A nanobody against a DUF4878 domain-containing protein

The binder covers a surface of helices and strands on a DUF4878 domain-containing protein from a Thermoleophilaceae bacterium. Aromatic and aliphatic side chains line one part of this surface, and several arginines lie beside it.

Target sequence: MRRLSLIAMLLCAALAGCGSTPEDEAEQTVRDWIKAFNARDPKICTELYSEKFIKTTLRSSGKRGQRRCLRQLERFGPKGSTEITLRTIDKTVKTGDIISVSSQIETNGTQGRLTFNLTESDGKWRIDAVG

Starting nanobody: QVQLVESGGSLVQPGGSLRLSCAASGRTYRIGVRGWFRQAPGKEREFVAAINWALSITNYADSAKGRFTLSRDNTKNTVYLQMNSLKPDDTAVYYCAADNGLSVDFDPDEYDYWGQGTQVTVSS

Numbering is sequential along each chain, with no antibody scheme applied. All structures and effects here are computational, so a prediction, rather than a measurement, decides each outcome.

At the start, the binder's CDR2 meets the target's strands, with L55 against I84, L114 and the helical F76. In CDR3, L102 rests on target W33, F76 and V130, while D105, E110 and D112 form salt bridges with target arginines. Each variant is made from the running best and compared with it.

With D105A in CDR3, computed binding goes down. The aspartate lies against target R75 and pairs with its charge, which alanine cannot do. The variant has no reliable modelled pose, so the loss of that polar partner is only a likely explanation. D105 stays.

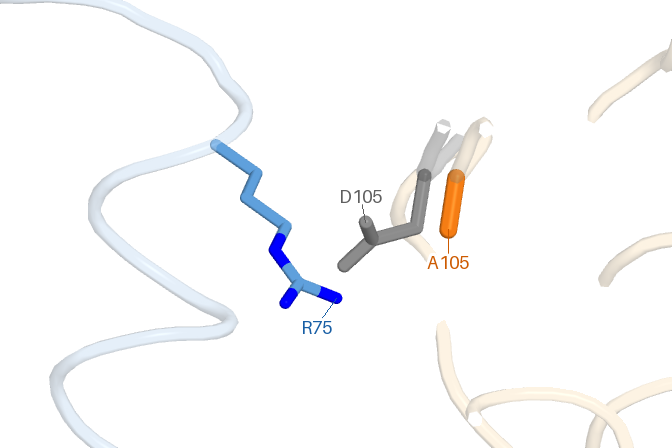
D105A is shown with target R75, with the old side chain gray, the new one orange and target residues blue. Each close-up shows one of several predicted models, with close polar atoms joined by dashes; some don't hold up in repeat predictions, and the text doesn't count them.

I57V in CDR2 and D112A in CDR3 together send computed binding up, and both are carried forward. The smaller valine contacts target F76, whereas isoleucine contacts T107. A112 still lies against target R59, and the salt bridge passes to binder D99, which may make D112 dispensable. Binder F106 also settles onto target R75. Neither substitution can be credited alone.

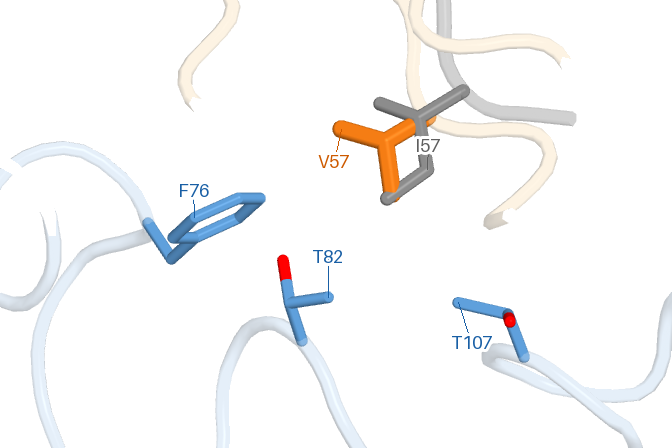
I57V is shown with target F76, T82 and T107.

D99Y in CDR3 takes computed binding sharply down and is discarded. Tyrosine removes the charge that pairs with target R59 and adds a bulky ring. Either could be responsible, since no dependable pose emerges.

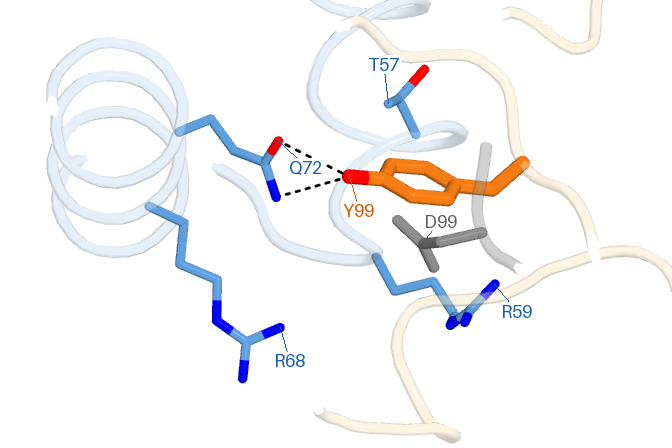
D99Y is shown with target T57, R59, R68 and Q72.

For N100L in CDR3, computed binding goes up, making this the running best. Both side chains rest on target T57, and binder S103 loses some packing against target Q72. No new partner explains the gain, though leucine may suit the threonine's methyl group better than a polar amide does.

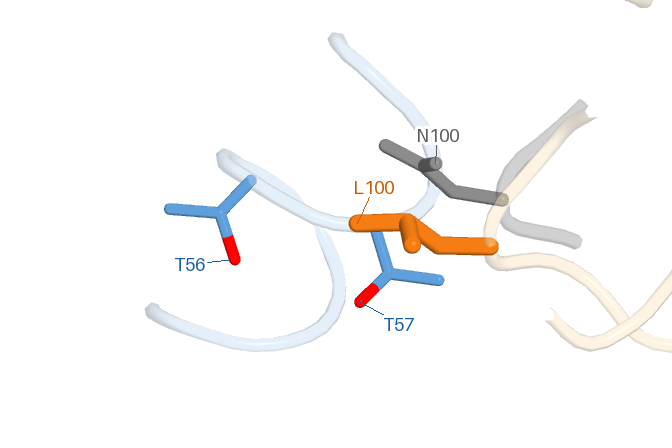
N100L is shown with target T56 and T57.

L55F in CDR2 brings computed binding down. The ring keeps leucine's target partners F76, I84 and L114 and also reaches W33, F37, I105 and T107. However, binder L102 loses target W33, and binder E110 loses a hydrogen bond to target Q72, although L102 and S103 gain bonds there. The larger residue may disturb CDR3 as it fills the pocket. Leucine stays.

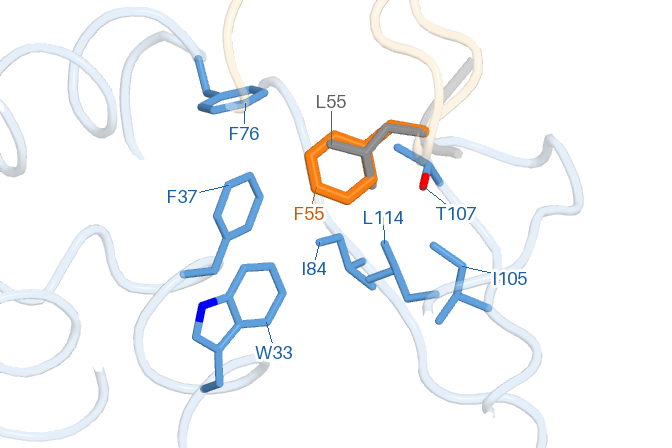
L55F is shown with target W33, F37, F76, I84, I105, T107 and L114.

Combining S56L in CDR2 with D99T, S103K and F106D in CDR3 drives computed binding far down, and none is kept. In the running best, S56 touches target T110, S103 meets Q72 and F76, and D99 and F106 only graze T57 and R75, respectively. Losing an acid and adding a lysine near arginines could be unfavorable, but without a credible pose the cause stays open.

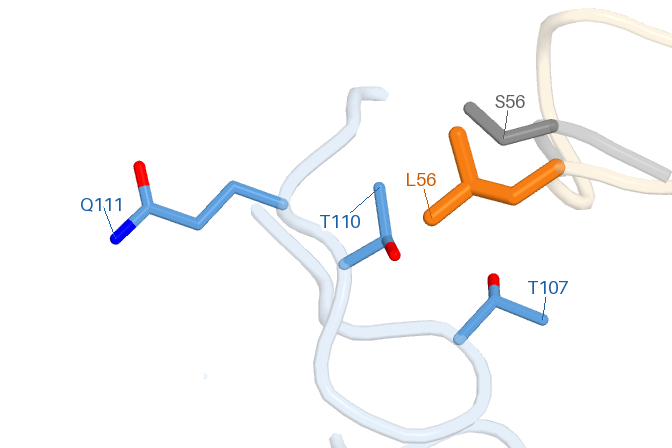
S56L is laid onto the earlier design's pose, with target T107, T110 and Q111.

Computed binding goes down with A54L in CDR2, so alanine is retained. It only brushes the target's strands, whereas leucine packs against L114, V130 and G131. CDR3 gains contacts with target Q72 and R59 as well, leaving the decline unexplained.

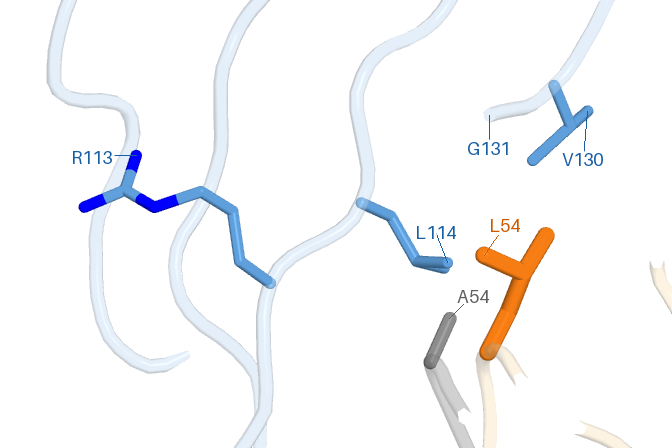
A54L is shown with target R113, L114, V130 and G131.

L55S in CDR2 with L102F in CDR3 sends computed binding steeply down, and the pair is dropped. Both leucines sit in the hydrophobic patch around target F76. Serine offers little nonpolar surface and phenylalanine needs more room, but the pose is too uncertain to tell which matters.

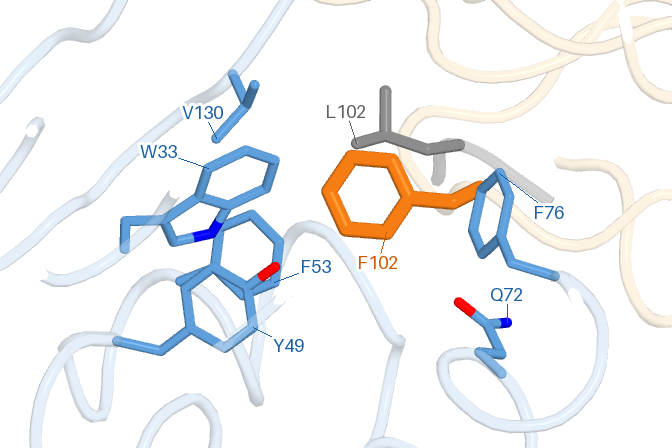
L102F is shown with target W33, Y49, F53, Q72, F76 and V130.

With G32K in CDR1, computed binding goes up, and the lysine joins the running best. Glycine makes no lasting contact, while lysine reaches target G131. That residue ends the target chain shown, so its terminal carboxylate might attract the lysine, although only packing is seen. The gain comes despite binder L102 slipping off target F76.

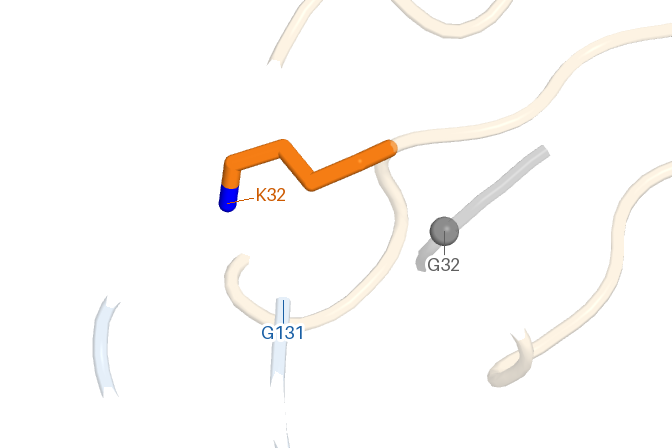
G32K is shown with target G131.

V57M in CDR2 and S103D in CDR3 push computed binding far down, and neither is kept. Valine skims target T82 and T107, while methionine reaches F76. The aspartate keeps serine's contact with target F76 and adds Q72 and a salt bridge to R75. Binder L102 regains F76, but D109 loses its backbone hydrogen bond to target R68. These contacts hardly explain the fall, though burying a charge beside an aromatic ring may be costly.

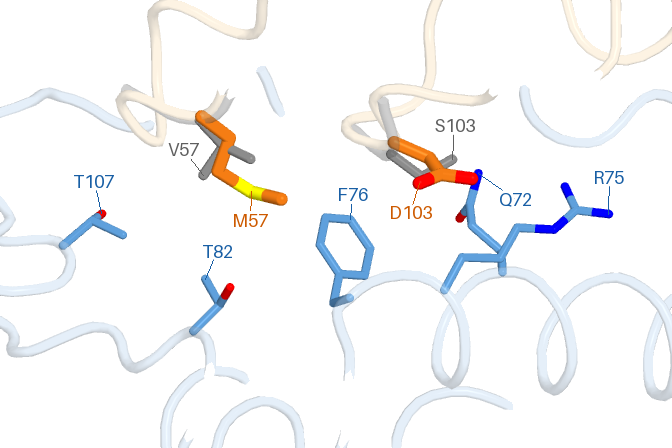
S103D and V57M are shown with target Q72, R75, F76, T82 and T107.

D107Y in CDR3 leaves computed binding about level and is not adopted. Tyrosine lies against target R75, which the aspartate only grazes, and binder S103 also reaches R75. Binder L55 loses target L114, so gains and losses may cancel.

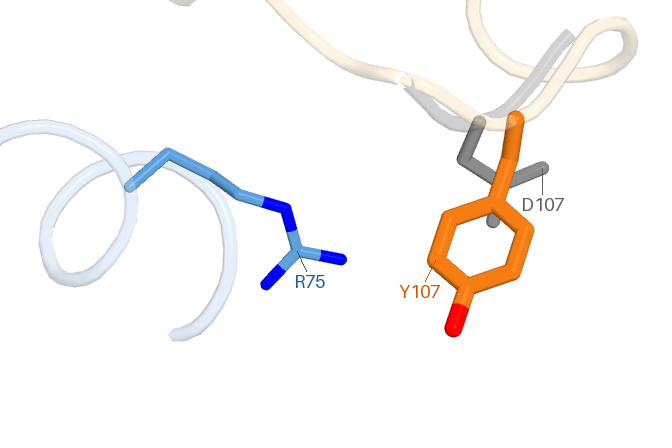
D107Y is shown with target R75.

For L55V, computed binding goes down a long way. Valine preserves the backbone hydrogen bond to target T107 and the packing on I84 and L114, but it loses F76. The shorter side chain seems unable to span from the strands to the helix. Leucine remains.

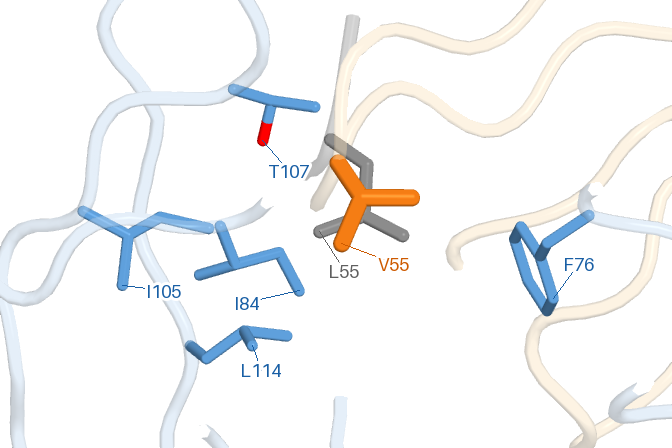
L55V is shown with target F76, I84, I105, T107 and L114.

A variant with L55I, D99E, D107N and A112T takes computed binding down and is set aside. Isoleucine trades target I84 for I105. E99 gives up the salt bridge to target R59, and N107 loses a faint contact with R75. T112 gains a hydrogen bond to target R59, and binder A54 gains a backbone bond to target R113. The lost bridge and altered pocket fit are plausible causes that cannot be separated.

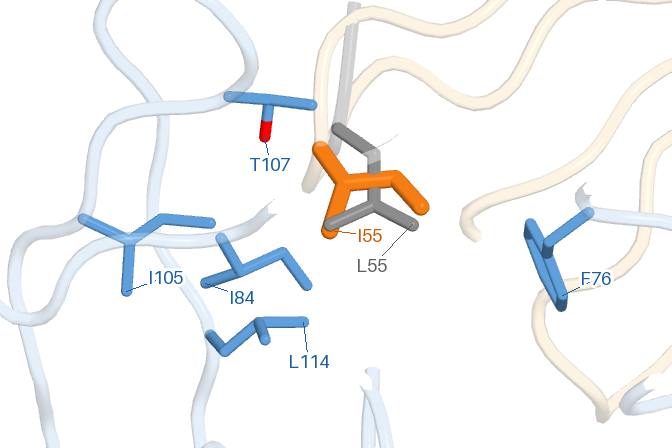
L55I is shown with target F76, I84, I105, T107 and L114.

L100W, L102W, D109A and Y111W, all in CDR3, move computed binding down, and the running best stands. Beyond the leucines' contacts, W100 reaches target T56 and R59, and W102 reaches F53, F76 and L114. The pose shifts, however. Positions 109 and 111 lose touch with the target, binder S56 leaves target T110, and binder D105 parts from target R75. The added bulk may pry these contacts apart.

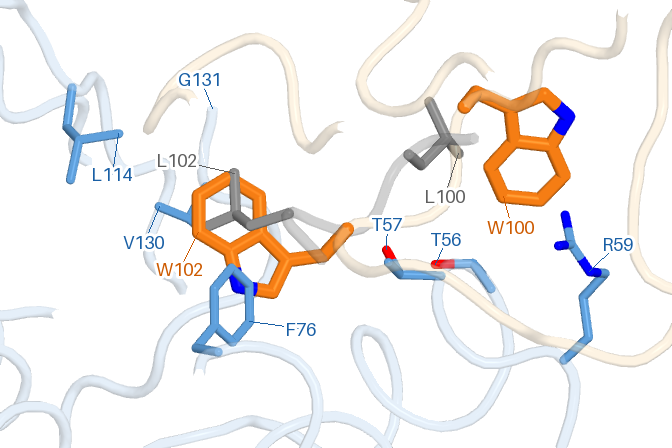
L102W and L100W are shown with target T56, T57, R59, F76, L114, V130 and G131.

When A54L is combined with S103A, V104P and D105S, computed binding goes up, and all four are carried forward. L54 packs on target L114 and G131. A103 adds target Q72 and R75 to serine's contact with F76, and P104 reaches F76 where valine has no steady partner. S105 replaces the salt bridge to target R75 with a hydrogen bond, which alanine's side chain could not provide.

Binder V57 and L102 also return to target F76, and the backbones of L102 and A103 bond to Q72. Binder K32 leaves target G131, and E110 exchanges target R68 and R71 for R75. Closer packing around F76 may explain the gain, but it belongs to the set, especially as A54L alone lowers computed binding.

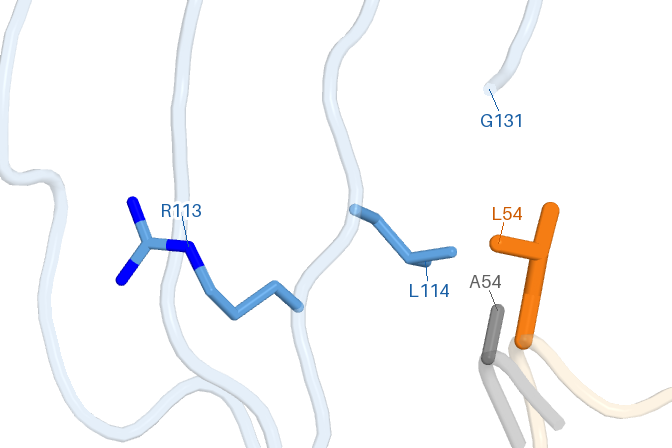
A54L is shown with target R113, L114 and G131.

With A103P, D109N, E110R and Y111F in CDR3, computed binding goes far down, and all are discarded. Beforehand, the backbones of A103 and D109 bond to target Q72 and R68, E110 engages Q72 and R75, and Y111 brushes R59. No trustworthy pose results. Proline's missing backbone NH and repulsion between R110 and the target's arginines are both possible causes.

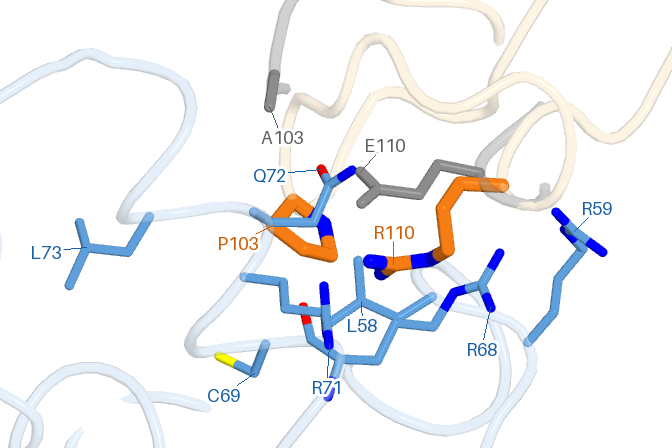
E110R and A103P are laid onto the earlier design's pose, with target L58, R59, R68, C69, R71, Q72 and L73.

S56T with E110I also sends computed binding sharply down, and neither is kept. Threonine touches target T110 as serine does. I110 loses the bonds to target Q72 and R75, making only a backbone hydrogen bond to R59. Binder L54, L55 and L102 lose target L114, I84 and W33, respectively. Removing the acid is a likely cause, though it is not tested alone.

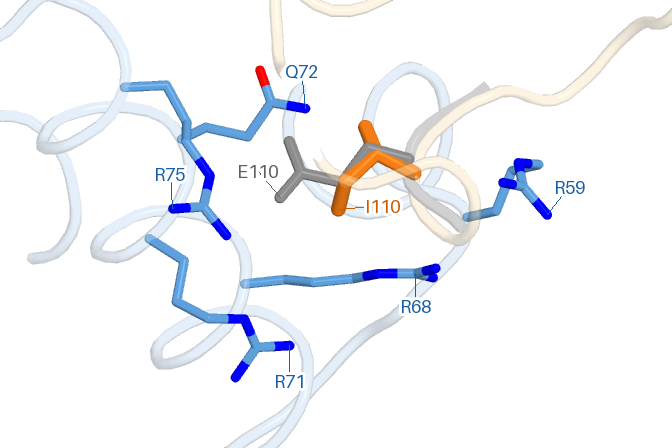
E110I is shown with target R59, R68, R71, Q72 and R75.

The best design overall carries G32K, A54L, I57V, N100L, S103A, V104P, D105S and D112A. Its computed binding is far above the start's, and its interface is predicted with confidence.

Final nanobody: QVQLVESGGSLVQPGGSLRLSCAASGRTYRIKVRGWFRQAPGKEREFVAAINWLLSVTNYADSAKGRFTLSRDNTKNTVYLQMNSLKPDDTAVYYCAADLGLAPSFDPDEYAYWGQGTQVTVSS

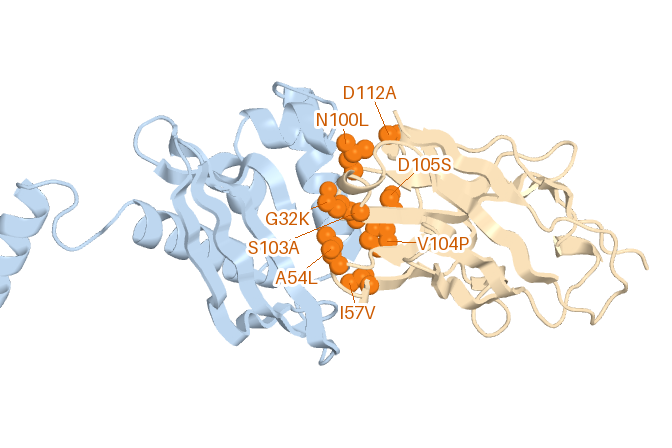
The final complex is shown with the target pale blue, the binder pale orange and side chains that differ from the start as orange spheres.

The predictions favor a close, moderately sized hydrophobic fit around target F76. Binder position 55 prefers leucine, which spans F76, I84 and L114. Leucine also suits position 102, against target W33 and V130, and position 100, against target T57. V57, A103 and P104 complete the packing on F76, though each arrives with other substitutions. Lysine is favored over glycine at binder position 32, even though its contact does not persist.

Along the arginine-rich edge, the predictions favor binder D99 for target R59, E110 for Q72 and R75, and a polar side chain at 105 for R75. Position 107 tolerates tyrosine, and 112 needs no acid. They argue against shrinking or enlarging L55 and against replacing D99 or E110. With less certainty, they also disfavor a charge at 103 and large aromatics at 100 and 102, even when these touch more of the target.